Mutating a minibinder against a bacterial hydrogenase maturation protease

The starting design is a 91-residue minibinder that lays its first two helices, and the loop between them, against a bacterial hydrogenase maturation protease. All structures here are predicted, and the binding changes come from a computational assessment of those structures, not from measurement.

Target sequence: MNNTIDISDKKDQVLKIIAIGNDLYGDDGVGLAVLETLASIPNIENVELVNGATDALGLIDHFIDVEHVIIIDAAQMGEQPGTVKVFDREDIKMTIKVDNLSVHGISLAETFEIAEAIDSLPGKITIIGIEPKNIGISQNLSDLVAQSIPEVVTNIINLIHK

Starting binder sequence: MDIVEEFLEFLRRFRDLIRRAIRKNPRASRIIREIYEIKQRYPENNSDEDELEEAFERVEALAFLLIEAVVEEGDGDDDDFIEAFERLMRR

Backbone model:
């Protein structure tokens, strides 16, 4: 009946949280800032924090034998800066190509195609997109984007505890 | 059929072997990604022969590295993998 069960695997599952981006380019560093915030939270169990840089195809190594992956990326979604949207695996399949949203133009869609072909695509994939304001060289996060970080962290903490 | 889709079909056919190879040799995933990118960037219907020849040479070199990475891990499936991969490369 249900061979791949969300709930039965939660106790021993390693969740990988992968940030894509470059903190030399303003708001493109927001995912890395979220990782830094998460790393400061004591005793988050069964979670691996991964700096994915801008190498979306390298993500395949992180999908092997992993049930849940959260990908954090700056995404131009046509929203106001600092807007946070959460997409699950079904949203990706049904609605929008991931490549059209990513600031990097990285081939997440290509990565997912390869991973699916070798049966390594995680059962749960969450993409957290954060609308940037400024991706110029050598900048800190804009105020609106920096203010989104607590919302992103809260979403991630909730996903860890489900 | 699109050359990228043929590559994906090849990956599907040998998915168990490829997953095992990636677990033991992360170079396998990088090689697969490079082949995918080359096939997507230089489709067969591109009319620039110098670019196509250069792309083919890189794919062939990467193909030998992928076979090497997979053979380290496979036991009895290597002959089928190598034969199918060689047919894919001759396309």
């Amino acid at each position: 009946m249900n061979n791949t069960i969300d709930i039965s695997d939660k106790k021993d599952q390693v969740l990988k949280i992968i940030a894509i981006g470059n903190d030399l380019y303003g708001d493109d560093g927001v995912g890395l800032a979220v990782l830094e915030t998460l790393a400061s939270i004591p005793n988050i169990e069964n979670v691996e924090l991964v700096n994915g840089a801008t190498d979306a195809l390298g993500l395949i190594d992180h999908f092997i034998d992993v049930e849940h992956v959260i990908i954090i990326d700056a995404a131009q979604m046509g929203e106001q800066p600092g807007t946070v949207k959460v997409f699950d695996r079904e949203d990706i399949k049904m609605t929008i190509k991931v490549d059209n949203l990513s600031v990097h133009g990285i081939s997440l869609a290509e990565t997912f195609e390869i991973a699916e072909a070798i049966d390594s695509l995680p059962g749960k994939i969450t993409i957290i997109g954060i609308e940037p304001k400024n991706i110029g060289i050598s900048q800190n996060l804009s105020d609106l984007v920096a203010q989104s970080i607590p919302e992103v962290v809260t979403n991630i903490i909730n996903l860890i505890h489900k | 059929m699109d050359i990228v889709e043929e590559f994906l079909e090849f990956l599907r056919r040998f998915r168990d072997l490829i997953r095992r190879a990636i677990r033991k040799n992360p170079r396998a995933s990088r090689i697969i990604r490079e082949i995918y990118e080359i096939k997507q960037r230089y489709p067969e219907n591109n009319s620039d022969e110098d670019e196509l020849e250069e792309a083919f040479e890189r794919v062939e070199a990467l193909a030998f590295l992928l076979i090497e990475a997979v053979v380290e891990e496979g036991d009895g499936d290597d002959d089928d993998f190598i034969e199918a991969f060689e047919r894919l490369m001759r396309r």

The site is a hydrophobic patch, made of target residues L57, I60, I64, I114, A117 and I118, with acidic side chains around it. On binder helix 1, L8 rests against target E113 and I114, L11 and R12 meet A117, and R15, I18 and R19 gather around I118. Binder R19 also hydrogen-bonds to the I118 backbone and forms a salt bridge with target D119. In the binder's loop, I22 and R23 cover target I64, and R23 pairs with D65. On helix 2, S29 hydrogen-bonds to target D61, R33 to the L57 backbone, Y36 to E113 and Q40 to E110. Each candidate is made from the best design so far, called the template, and compared with it. All mutations are in the binder.

With R15→F, predicted affinity decreases sharply. The arginine lies against target I118, whereas the phenylalanine variant cannot be placed reliably on the target. An aromatic ring might seem a good partner for isoleucine, but with target D119 next door, this position may need a flexible chain with a positive tip. The starting design remains the template.

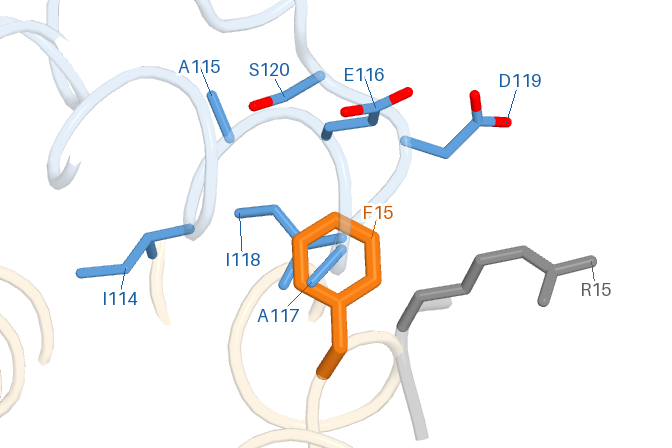
R15→F laid onto the template's pose near target A117, I118 and D119, with the old side chain gray, the new one orange and target residues blue. These views use one predicted model apiece and draw its polar contacts as dashes; some don't hold up in repeat predictions, and the text doesn't count them.

L8→R leaves predicted binding essentially unchanged. The leucine's packing against target E113 and I114 is exchanged for a salt bridge with E113. The charge pair plausibly repays about what the lost packing costs, and the template keeps L8.

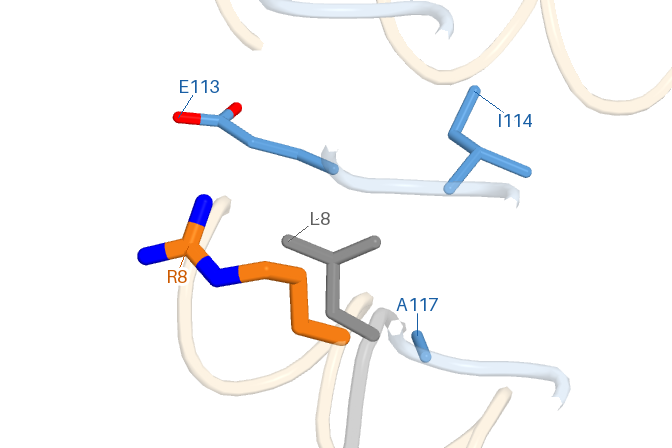
L8→R beside target E113, I114 and A117.

The candidate carrying R15→K is predicted to bind more tightly. Lysine leans on target I118 just as arginine does, so the contacts at this position do not explain the gain. It does preserve the charge and flexibility that phenylalanine lacks. This candidate becomes the template, and K15 is carried forward.

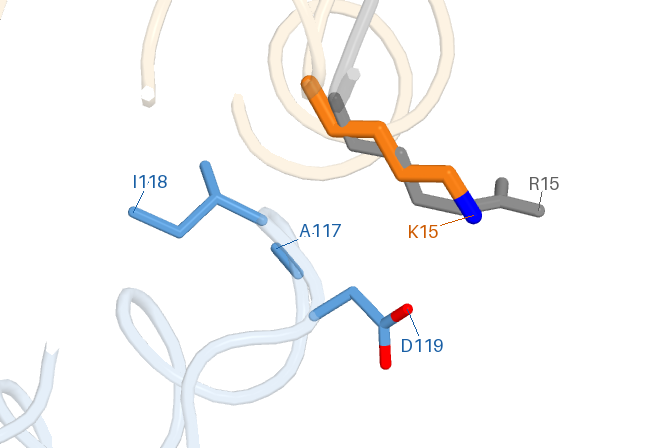
R15→K with target A117, I118 and D119.

For R19→L, the predicted effect is strongly negative. In the template, R19 both touches target I118 and donates a hydrogen bond to its backbone. Leucine is shorter and has no side-chain donor, which may be why no dependable binding arrangement emerges. R19 stays.

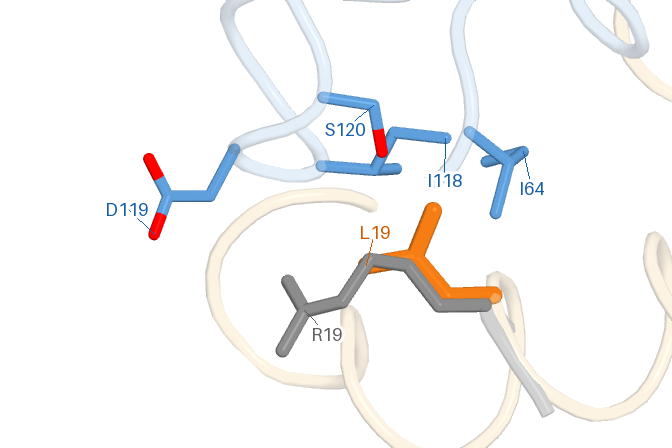
R19→L superimposed on the template's pose, near target I64, I118 and D119.

Together, R33→I, E37→K and Q40→W reduce predicted binding. In the current template, R33 contacts target A56, L57 and I114, hydrogen-bonds to T111 and the S107 backbone, and pairs with E110. Isoleucine offers only nonpolar contact with L57 and I60. Binder E37 sits near the like charge of target E110, and Q40 rests against that residue, but neither K37 nor W40 keeps a lasting contact. The bond from binder Y36 to target E113 also disappears. Lost polar interactions probably outweigh any relief of repulsion, though no single mutation can be blamed. None is kept.

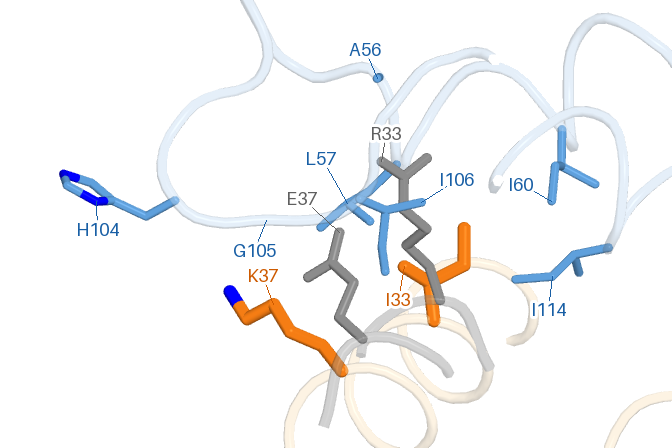
R33→I and E37→K with target residues including A56, L57, I60 and I114.

A candidate combining L11→N, R30→Y and Q40→M is predicted to bind much more weakly. In the template, L11 grazes target I114, A117 and I118, R30 lies on L57, and Q40 on E110. The variant's placement is too uncertain to read new contacts from. A polar asparagine beside the hydrophobic patch is one possible cause, but it cannot be separated from the other mutations. The template stands.

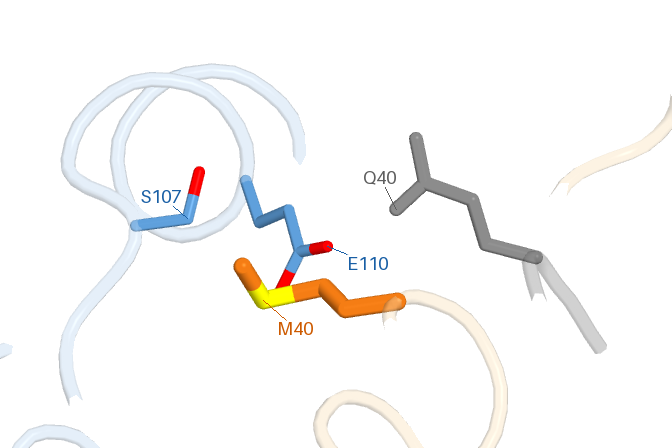
Q40→M laid onto the template's pose beside target S107 and E110.

Predicted affinity decreases steeply with L11→F, R19→K and Y36→F, and the complex has no trustworthy geometry. The set enlarges a residue that only skims the target, shortens the side chain that reaches the target I118 backbone, and removes the hydroxyl that bonds to target E113. Any of these could contribute, and all are dropped.

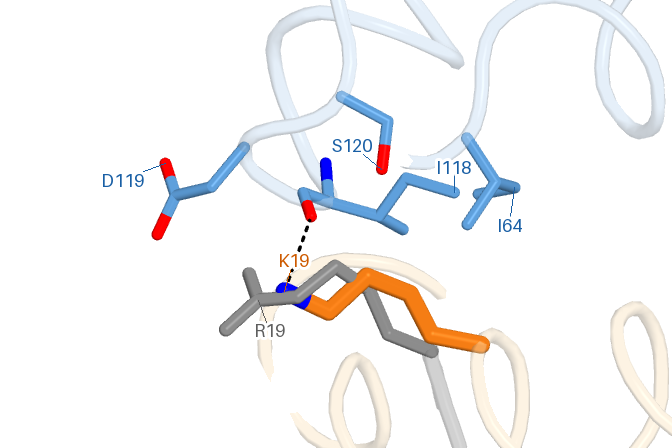
R19→K near target I64, I118, D119 and S120.

On its own, Y36→F greatly reduces predicted binding. The ring still sits against target E110 and I114, but the hydrogen bond to E113 is gone. Since the two side chains differ only by a hydroxyl, that bond to the carboxylate appears to be a major anchor. Its loss could also be enough to account for the preceding result. The template retains Y36.

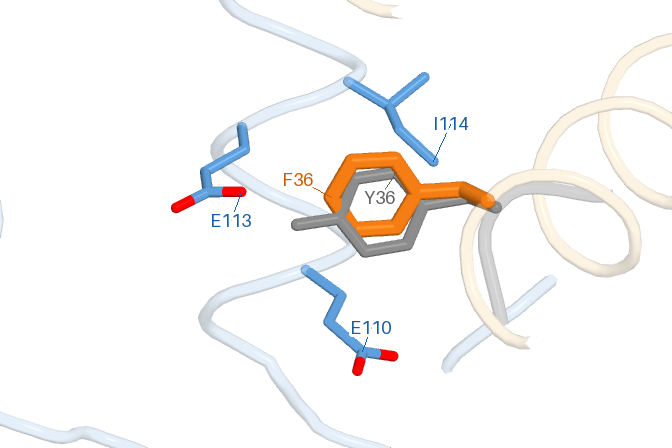
Y36→F with target E110, E113 and I114.

R23→Q has a negative predicted effect. Glutamine still covers target I64, but the salt bridge to D65 becomes a hydrogen bond from a neutral side chain. Farther away, binder R30 loses target L57, and binder R33 loses its hold on T111 and I114. In this pose, the loop's charge pair may help keep helix 2 seated. R23 is retained.

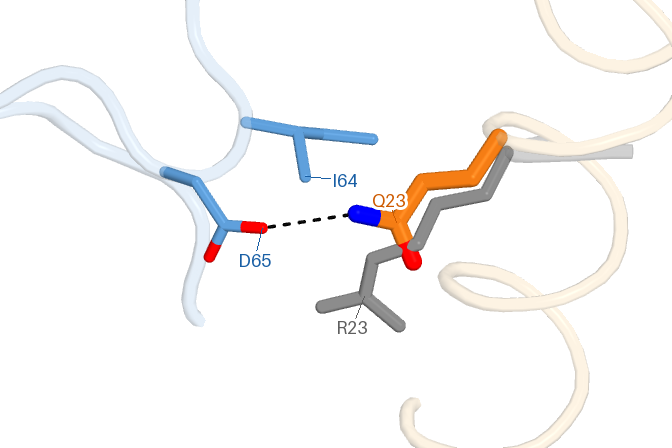
R23→Q next to target I64 and D65.

With L8→F, K15→Q and R19→M, the binder is predicted to bind far more weakly. In the template, L8 touches target E113, while K15 and R19 flank I118. The variant finds no well-defined position. It gives up positive charge near target D119 as well as the donor to the I118 backbone, a likely cost given the result for R19→L, although the individual shares are unknown. The set is discarded.

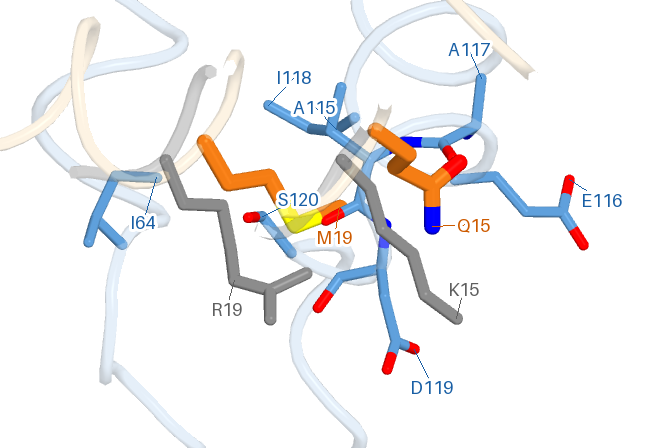
R19→M and K15→Q overlaid on the template's pose, around target I64, A117, I118 and D119.

Taken alone, L8→F decreases predicted affinity. The ring reaches beyond target E113 to I114 and A117, and binder L11 gains contact with I114 and I118. Binder E37 also no longer sits close to target E110. However, R33 loses target I114, and Y36 loses its bond to E113. The added bulk seems to buy packing at the expense of a more valuable hydrogen bond, and L8 stays.

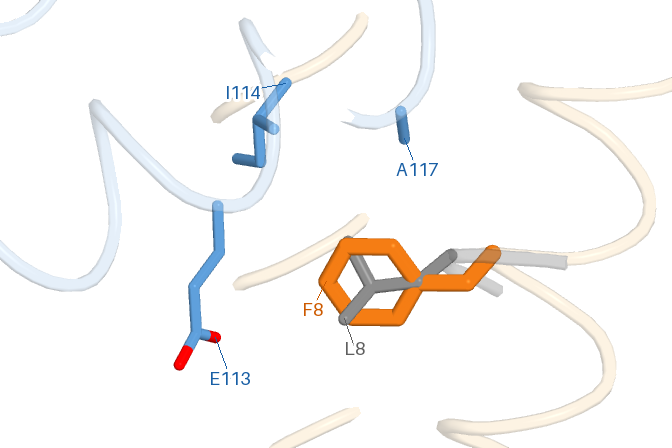
L8→F against target E113, I114 and A117.

The predicted effect of L8→Y, R30→A and I32→Q is strongly negative. The original residues touch target E113, L57 and, faintly, I114, respectively, and the variant yields no credible complex for comparison. Crowding at position 8, lost packing at 30 and a polar group near the hydrophobic patch at 32 are all possible causes. The template is unchanged.

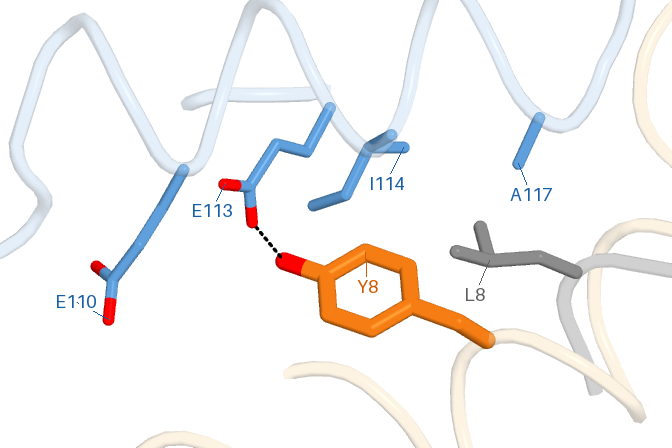
L8→Y placed on the template's pose near target E110, E113, I114 and A117.

With A21→H, K24→N and R33→Y, predicted binding is improved. The binder shifts on the target. Y33 gives up the arginine's polar network with target S107, E110 and T111, along with its earlier packing, and lies against G105 and I106 in a target loop. Glycine's exposed backbone and a neighboring isoleucine plausibly suit a flat ring. N24 meets target G58, where K24 had no stable partner, while H21, like the alanine before it, makes no persistent contact.

Elsewhere, binder L8 gains target A117, L11 settles on I114, and I22 leaves I64 and picks up L57. Binder R23 loses both I64 and its salt bridge to D65. The gain may come from a better overall fit to the hydrophobic surface, but it cannot be assigned to one mutation. All three are carried into the new template.

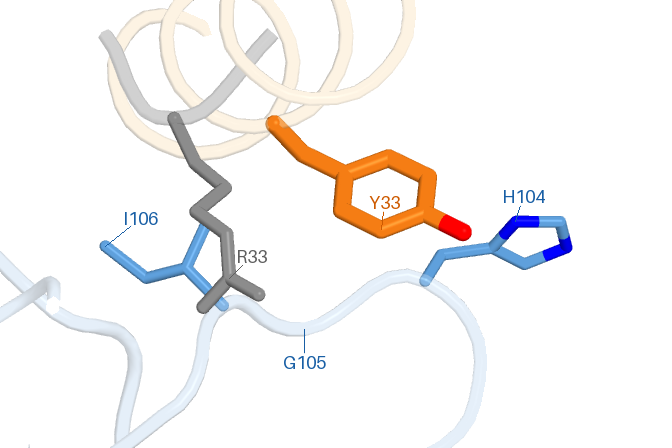
R33→Y with target H104, G105 and I106, the old binder laid onto the new pose.

Predicted affinity decreases greatly for V4→M, R23→Q and E37→D. In the template, V4 only brushes target E113, R23 lies loosely by D55, L57, G58 and D61, and E37 has no regular partner. Such slight contacts do not explain why the variant lacks a reliable pose. R23→Q was also unfavorable earlier, so its charge may matter near this acidic surface. None of the mutations is adopted.

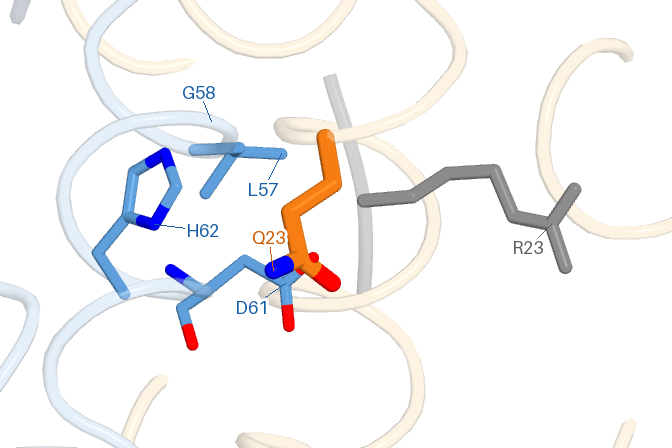
R23→Q laid onto the template's pose near target L57, G58, D61 and H62.

Applied to the shifted template, Y36→F again leaves predicted binding much reduced. Phenylalanine keeps contact with target I106 and E110 and adds I114, but cannot hydrogen-bond to E113. Binder I22 also loses target I60 and D61, and the backbone of binder N25 loses its bond to D55. The hydroxyl appears important in both poses, and Y36 stays.

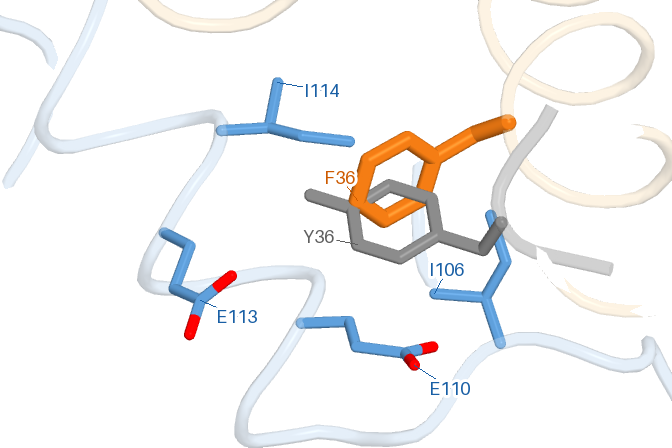
Y36→F among target I106, E110, E113 and I114.

The best design overall carries R15→K, A21→H, K24→N and R33→Y. Its interface is modelled with confidence, and it is predicted to bind much more tightly than the starting design.

Final binder sequence: MDIVEEFLEFLRRFKDLIRRHIRNNPRASRIIYEIYEIKQRYPENNSDEDELEEAFERVEALAFLLIEAVVEEGDGDDDDFIEAFERLMRR

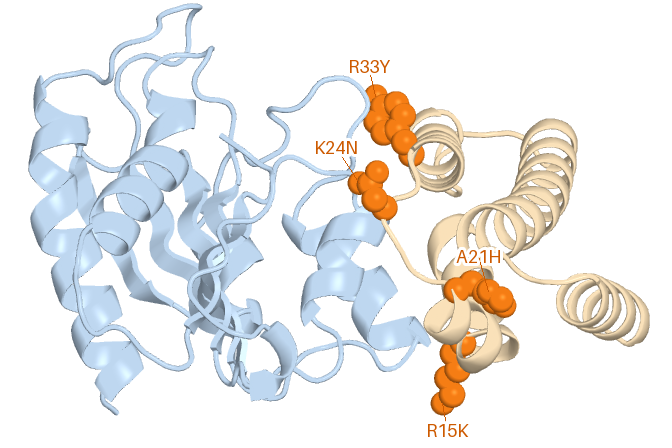
The whole final complex, with the target pale blue, the binder pale orange and side chains that differ from the start shown as orange spheres.

The predictions favor a binder that covers this target's hydrophobic patch with aliphatic side chains and secures the edges with hydrogen bonds. Binder L8, L11, I18, I22 and I32 provide the cover over target L57, I60, I106, I114, A117 and I118. The clearest preferences are tyrosine at binder position 36, bonding to target E113, and arginine at 19, reaching the I118 backbone. Lysine is favored at 15, where it ends up lying on target I118 and pairing with D119. Y33 on target G105 and I106 is favored as a set with H21 and N24, in a pose where binder S29 and the N25 backbone bond to target D55.

The predictions argue against removing the Y36 hydroxyl, replacing R19 with a nonpolar residue, putting aromatic rings at binder positions 8 or 15, and exchanging R23 for glutamine. On this surface, extra hydrophobic contact is not expected to make up for losing the hydrogen bond to target E113.